User: What surface of the chemotaxis protein CheW, from Mesoaciditogaceae, does this nanobody cover?

Target: MTVKAPEKPFEILGLIINDREYAVDIEMVELIVETPEIAKVPNSKDFLKGVMNLRGRIVPVVDTKKLTKSSGKESNPNSNIVITRIEDNEVGFLVDSVTEVMWVKPDEFDTTLKIDGSSYVKGVIMKGNRLLSFLDLAKIVKDEIDSNI

Starting nanobody: QVQLQESGGGLVQAGGSLRLSCAASGNITNINIMGWYRQAPGKERELVASITSDGSTNYADSVKGRFTISRDNAKNTVYLQMNSLKPEDTAVYYCAAEIEFPLSPDSRKPVYYLYWGQGTQVTVSS

The two are predicted to dock like this:
């Protein structure tokens, strides 16, 4: 299996989900918020935590613990939502916390490693002694959100 | 770290006016949007008004023509002039600001974190 490595450095936002480090492409991130009250949507998929009101707009909130192989617990009171925009879809991703923004060099990203086994992880970032699973937010939105619009 | 401090709330008769202010302090980099939200007992927090760094404004329909938001970028301060107050304007008013999350000097896209103030009570008596 041949996977094309990135040829240029790229920028990520670090996240914590169930005490594990993840990363997302910063180009998709609009805003980080502390988790507000989330209105549940009847008969929705279990990965959909609900909806939130963001500045007068209704934003669906994805529970990342349901989409990763992390142990499932309800979010604690200090959880964050990472607000993203992906091809005109505004989607929030519920995470335990955010850590930092960092540059990742091509030789720090390995698409052949698979720590968590999730179908939405597209590689592992090796930054010094840290290992971060790179989440494919665009795939999550396409498979789980766009198919229901 | 970053703190938002509201002031100017209080008790006022219907038809009266109040001016709220909110100053951001601490390790402030860039502030994208500042605004005011309110929450009445038993209701969800709602946007009242927001203002971008270049001065573009957005108002809730319920306050258009009565409230005016303004901002002093040099002081990292936002103001809300509230005129023609009604009993239904009674709420806790919260300052909010989207402040740049620390990034490397090379970053092309800022990422913002939404901060909240502690809230100030506005009570409009009939």
């Amino acid at each position: 299996m041949t996977v094309k490595a990135p040829e240029k450095p790229f920028e990520i936002l670090g996240l914590i989900i169930n005490d594990r480090e993840y990363a997302v492409d910063i180009e998709m991130v609009e805003l980080i918020v502390e988790t507000p009250e989330i209105a549940k949507v009847p008969n929705s998929k279990d990965f959909l935590k609900g909806v939130m009101n963001l500045r007068g707009r209704i934003v669906p909130v994805v529970d990342t613990k349901k989409l990763t192989k992390s142990s499932g617990k309800e979010s604690n009171p200090n959880s964050n939502i990472v607000i993203t925009r992906i091809e005109d879809n505004e989607v929030g991703f519920l995470v335990d916390s955010v850590t930092e923004v960092m540059w990742v060099k091509p030789d720090e990203f390995d698409t052949t490693l698979k720590i968590d086994g999730s179908s939405y992880v597209k590689g592992v970032i090796m930054k010094g002694n840290r290992l971060l699973s790179f989440l494919d937010l665009a795939k999550i939105v396409k498979d789980e959100i766009d198919s229901n619009i | 770290q970053v703190q938002l401090q509201e002031s100017g709330g209080g008790l006022v008769q219907a038809g009266g006016s109040l001016r709220l202010s909110c100053a951001a302090s601490g390790n402030i980099t860039n502030i994208n949007i500042m605004g005011w939200y309110r929450q009445a007992p038993g209701k969800e927090r709602e946007l009242v008004a927001s203002i971008t760094s270049d001065g573009s404004t957005n108002y809730a329909d319920s306050v258009k023509g009565r409230f005016t938001i303004s901002r002093d970028n040099a002081k990292n301060t936002v103001y809300l002039q509230m005129n023609s107050l009604k009993p239904e304007d009674t709420a806790v008013y919260y300052c909010a600001a989207e402040i740049e999350f620390p990034l490397s000097p090379d970053s092309r896209k800022p990422v913002y974190y939404l901060y909240w103030g502690q809230g100030t009570q506005v009570t409009v008596s009939s």

Reply: It covers mostly strands, around target L31 to E34 and V98 to W103, with target E11 and R55 nearby. The binder reaches them through its CDR3 loop. Numbering is sequential along each chain, not an antibody scheme, and residues are the binder's unless marked as the target's. Every structure and outcome here is predicted, not measured.

User: Each step edits the incumbent, the best design so far. Would you expect I to V at position 99 and Y to R at position 113 to destabilise the complex?

Reply: Yes, it is likely destabilised. I99 has no steady target contact, while Y113 rests against target I32 and E34 and hydrogen-bonds to target N80. The variant has no reliable pose, leaving the cause unclear.

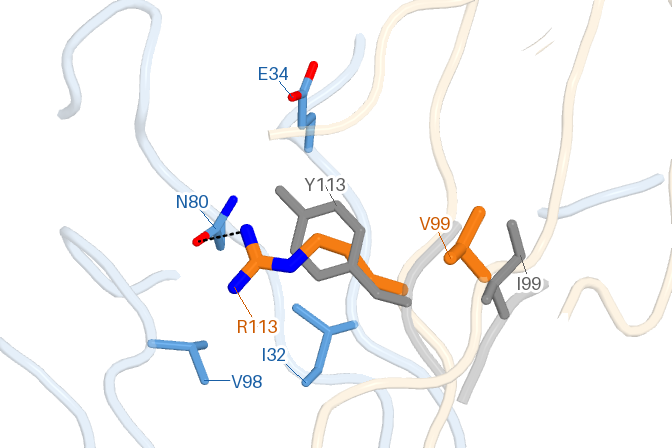
Y to R at position 113 and I to V at position 99 near target I32, E34 and N80, with old side chains gray, new ones orange and target residues blue. Dashes in these pictures mark polar contacts in a single prediction; only those that persist from model to model count as bonds in the text.

User: Is binding diminished with Y to T at position 113 and L to R at position 114?

Reply: Yes, predicted binding is diminished. T113 retains only the contact with target I32. R114 makes backbone hydrogen bonds but gives up leucine's packing against target V33 and brings positive charge near target R55, possibly causing repulsion.

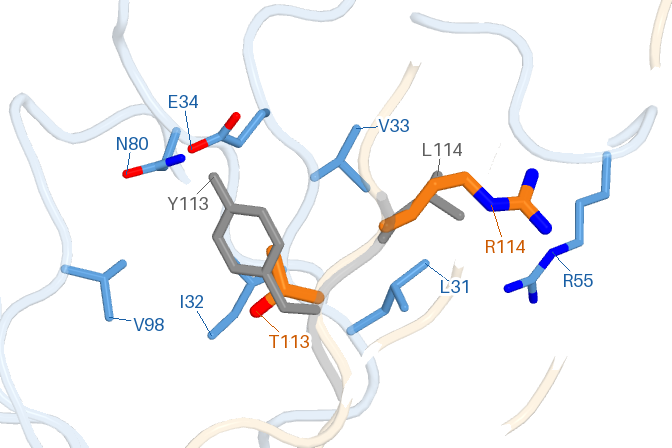
Y to T at position 113 and L to R at position 114, with target I32, V33 and R55.

User: Are L to Y at position 103 and Y to I at position 112 deleterious?

Reply: Yes, they are predicted to be highly deleterious. L103 originally lies against target V101, and Y112 pairs backbones with target I32. No dependable pose emerges to explain the loss.

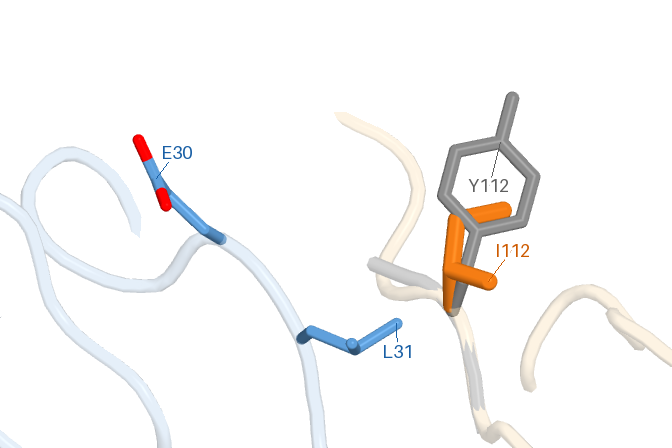
Y to I at position 112, with target E30 and L31.

User: Would you expect E to W at position 98 and Y to F at position 112 to destabilise the complex?

Reply: Yes, it is likely much less stable. E98 touches target L31 and forms a salt bridge with target R55, which tryptophan cannot do. That is a plausible cause, though the variant's placement is uncertain.

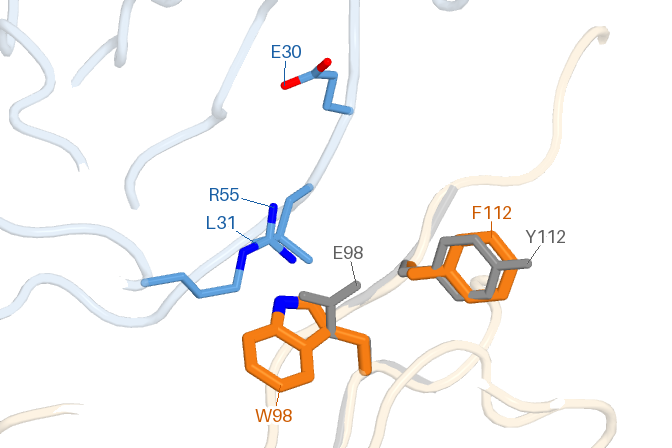
E to W at position 98 and Y to F at position 112, overlaid on the earlier pose, with target L31 and R55.

User: Is binding diminished with S to P at position 104 and Y to R at position 113?

Reply: No, predicted binding is greatly enhanced, and this becomes the incumbent. P104 trades serine's hydrogen bond to target W103 for packing against target V101 and W103, and its ring may stiffen the loop. R113 still reaches target I32 and N80. New backbone hydrogen bonds link P105 to target W103, and L114 and W116 to target E34. Neither edit can claim sole credit.

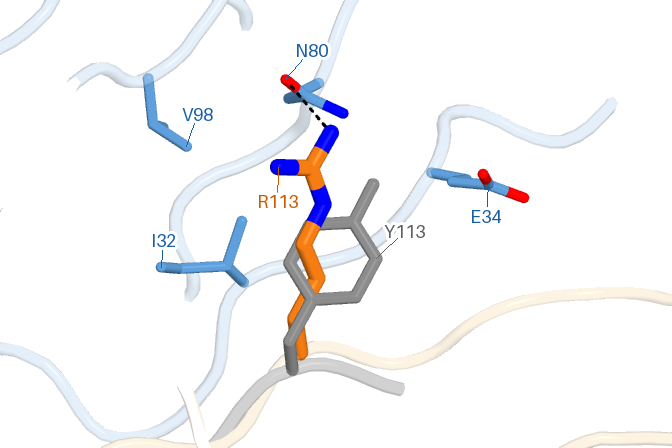
Y to R at position 113, with target I32, E34 and N80.

User: Are L to Q at position 103 and D to G at position 106 deleterious?

Reply: No, they are predicted to be neutral, so the incumbent stays. Q103 lies against target V101 as leucine does, and position 106 only grazes target W103 either way. Some backbone bonds to target E34 disappear, while V111 gains contact with target V29.

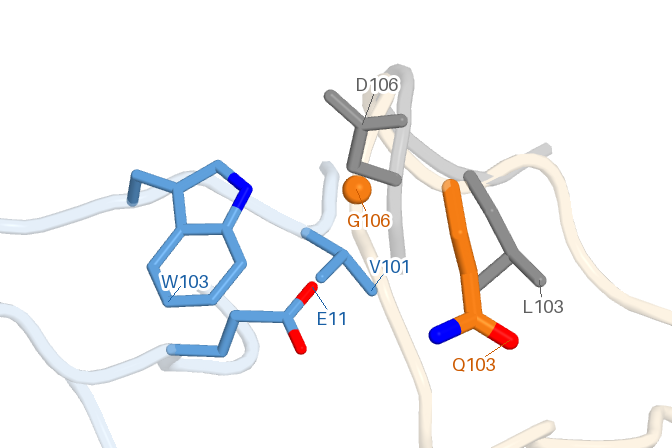
L to Q at position 103 and D to G at position 106, with target V101 and W103.

User: Would you expect P to M at position 104 and Y to V at position 112 to destabilise the complex?

Reply: Yes, it is likely destabilised severely. Flexible methionine replaces the ring that sits against target V101 and W103, and valine takes over the position paired with target I32. Without a trustworthy pose, either could be responsible.

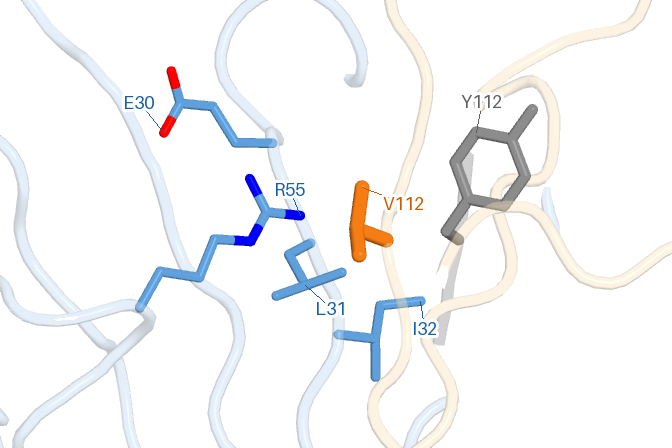
Y to V at position 112, overlaid on the earlier pose, with target L31 and I32.

User: Is binding diminished with D to G at position 106 and V to L at position 111?

Reply: No, predicted binding is enhanced, and both edits join the incumbent. G106 still skims target W103. L111 keeps valine's contact with target I32 but not with target I26, and R108 and K109 lose hydrogen bonds. These contacts do not explain the gain.

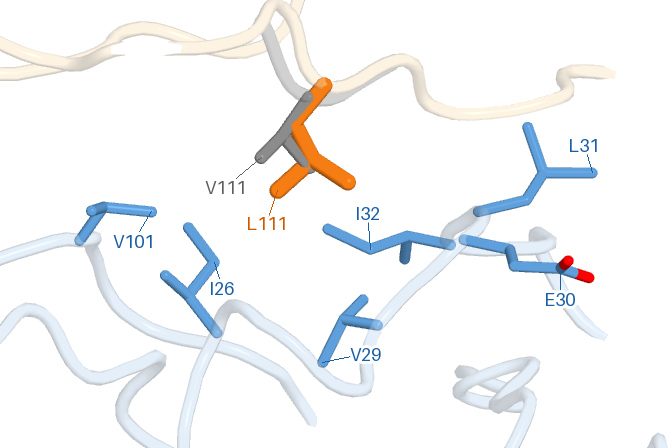
V to L at position 111, with target I26, V29 and I32.

User: Are E to Y at position 98 and P to W at position 105 deleterious?

Reply: Yes, the predicted harm is large. Y98 touches target L31 and hydrogen-bonds to target R55, but lacks the charge for a salt bridge. W105 preserves the backbone bond to target W103. W116 loses hold of target E34, and a new salt bridge from R113 to that residue apparently cannot compensate.

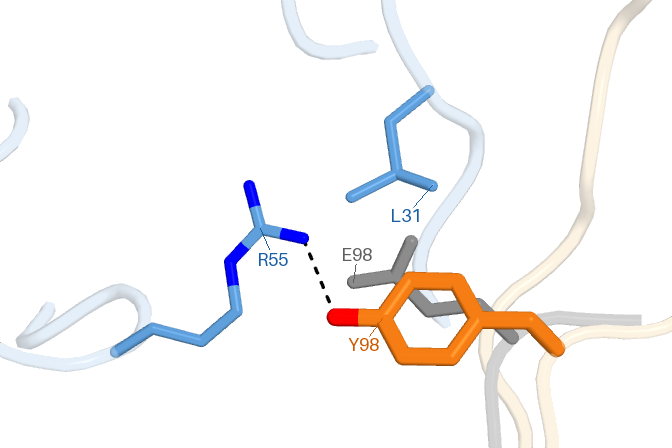
E to Y at position 98, with target L31 and R55.

User: Would you expect R to Y at position 113 and L to E at position 114 to destabilise the complex?

Reply: Yes, it is likely far less stable. Y113 regains its original contacts. E114 still touches target V33, but both it and W116 lose their bonds to target E34. A charged side chain may suit this hydrophobic spot poorly, although the return to tyrosine could also matter.

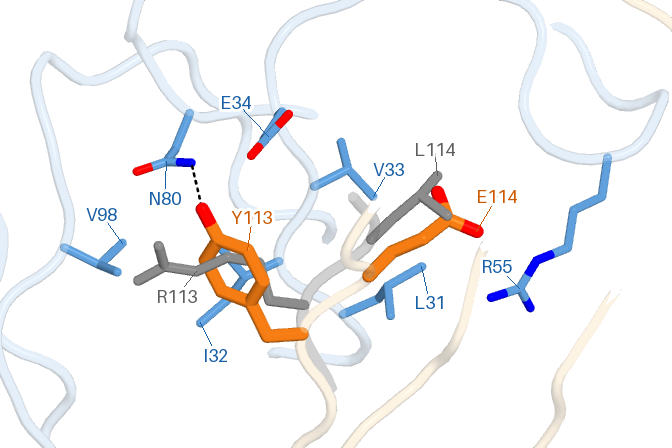
R to Y at position 113 and L to E at position 114, with target V33, E34 and N80.

User: Is binding diminished with E to M at position 98 and F to I at position 101?

Reply: Yes, predicted binding falls sharply. M98 keeps target L31 but loses the salt bridge. F101 spans target L13, I32, V98, E100 and V101, whereas the smaller isoleucine reaches only target I32, probably leaving this largely hydrophobic patch underfilled. W116 also leaves target E34.

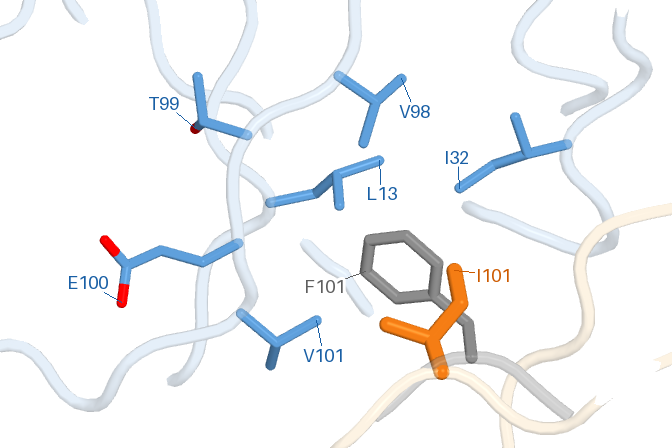
F to I at position 101, with target L13, I32, V98 and V101.

User: Are S to T at position 107 and Y to S at position 112 deleterious?

Reply: No, they are predicted to be neutral and are not carried forward. Threonine's hydroxyl maintains the hydrogen bond to target E11, with some added packing. S112 keeps the backbone pairing with target I32, suggesting that the aromatic ring is dispensable.

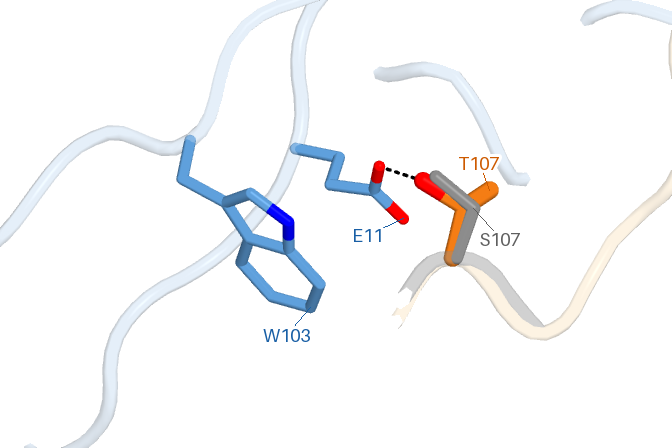
S to T at position 107, with target E11 and W103.

User: Would you expect P to V at position 104 and Y to T at position 112 to destabilise the complex?

Reply: Yes, it is likely destabilised substantially. T112 stays paired with target I32 and adds contact with target L31, but V104 only brushes the residues proline rests against. F101 also loses target L13, I32 and V98, so proline may help position the wider loop.

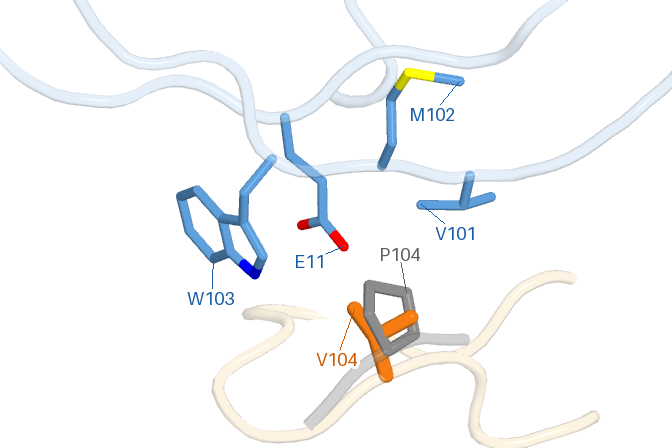
P to V at position 104, with target V101 and W103.

User: Is binding diminished with G to S at position 106 and R to S at position 108?

Reply: No, predicted binding is about the same, and the incumbent stays. Position 106 remains at the fringe of target W103. S108 hydrogen-bonds to target E11, which arginine hardly reaches, but such bonds may gain little at the rim, where water competes.

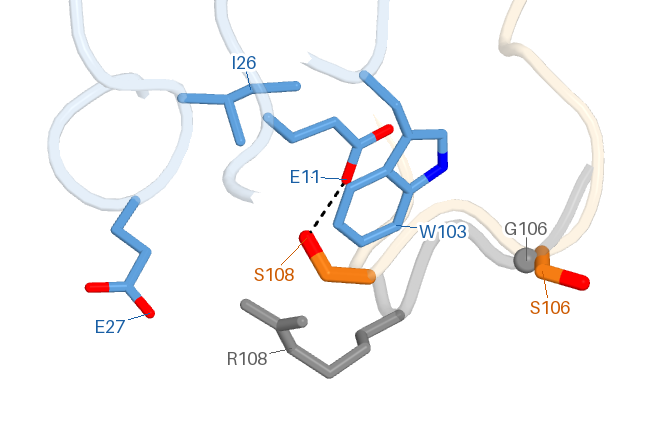
G to S at position 106 and R to S at position 108, with target E11 and W103.

User: Are L to F at position 111 and L to M at position 114 deleterious?

Reply: No, the predicted effect is neutral. F111 extends beyond target I32 to target L13, I26, V29 and V101. M114 keeps leucine's contacts and adds target L31 and L54. Both sites seem to accept other large hydrophobic residues, but the extra packing does not displace the incumbent.

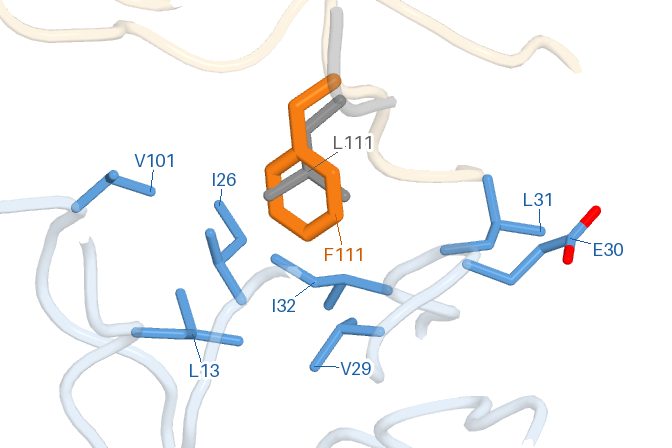
L to F at position 111, with target L13, I26, V29, I32 and V101.

User: Would you expect Y to F at position 112 and Y to G at position 115 to destabilise the complex?

Reply: No, stability likely stays the same, as does the incumbent. F112 preserves the backbone pairing, and position 115 scarcely meets target E34 before or after. This tolerance of F112 points toward W98 as the problem in their earlier combination.

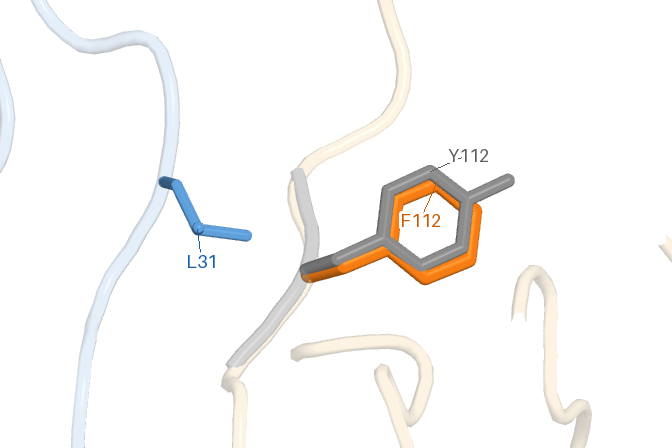
Y to F at position 112, with target L31.

User: Is binding diminished with Y to V at position 112 and L to S at position 114?

Reply: Yes, predicted binding is greatly diminished. Both positions still pair with target I32, and S114 touches target V33, but S114 and W116 lose their bonds to target E34. Small, polar serine may anchor this stretch poorly, though valine could contribute.

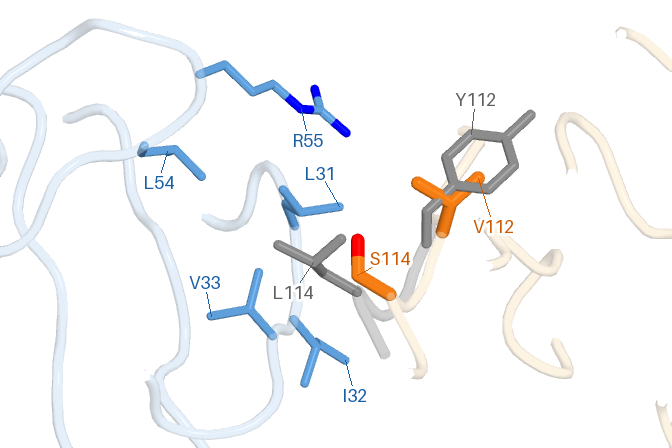
Y to V at position 112 and L to S at position 114, with target I32 and V33.

User: Are Y to R at position 112 and L to A at position 114 deleterious?

Reply: Yes, they are predicted to be strongly deleterious. Both retain their backbone bonds, but A114 touches target L31 instead of V33, and W116 detaches from target E34. Backbone pairing seems insufficient without hydrophobic bulk at position 114, although R112 is not tested separately.

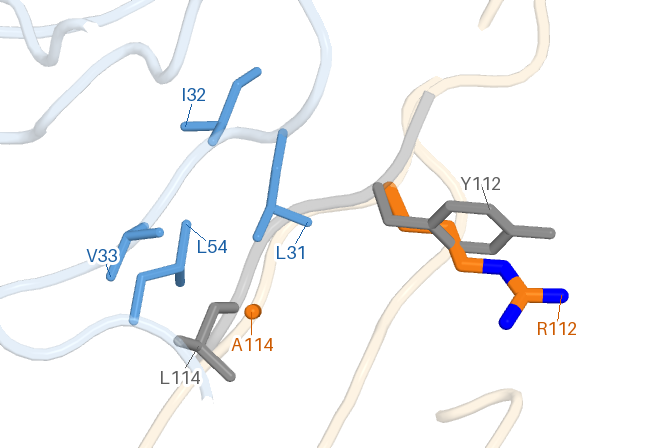
Y to R at position 112 and L to A at position 114, with target L31, I32 and V33.

User: Which design is best overall?

Reply: It carries S to P at position 104, D to G at position 106, V to L at position 111 and Y to R at position 113. It is predicted to bind far better than the start, with a confidently modelled interface.

Final nanobody: QVQLQESGGGLVQAGGSLRLSCAASGNITNINIMGWYRQAPGKERELVASITSDGSTNYADSVKGRFTISRDNAKNTVYLQMNSLKPEDTAVYYCAAEIEFPLPPGSRKPLYRLYWGQGTQVTVSS

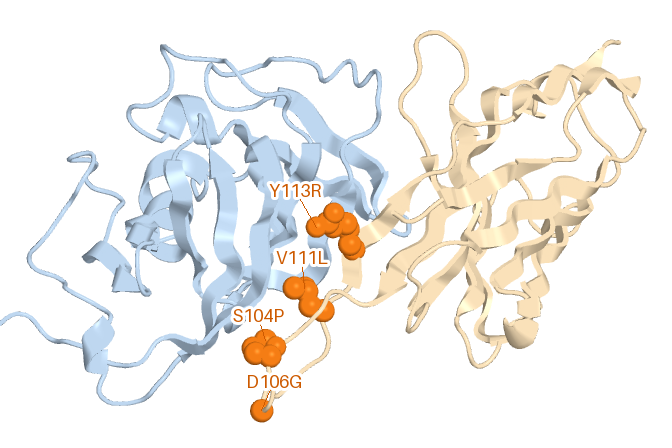
The final complex, with the target pale blue, the binder pale orange and side chains differing from the start as orange spheres.

User: What does this target want from a binder?

Reply: The predictions favor backbone pairing from positions 112, 114 and 116 to target I32 and E34, supported by leucine or methionine at 114 and by W116 against target E34 and P36. They also favor E98 opposite target R55, aromatic F101 in the hydrophobic patch, and P104 against target V101 and W103. The best design has a hydrophobic residue at 111 and arginine at 113 beside target I32, and a hydroxyl at 107 facing target E11. Positions 106, 108 and 115 appear tolerant.

The predictions argue against removing the charge at 98, shrinking F101, replacing P104, or putting small or charged residues at 114. Position 112 accepts serine or phenylalanine, while its isoleucine, valine, threonine and arginine variants all fare badly, each alongside another suspect edit. Because every step pairs edits, these individual preferences remain inferences.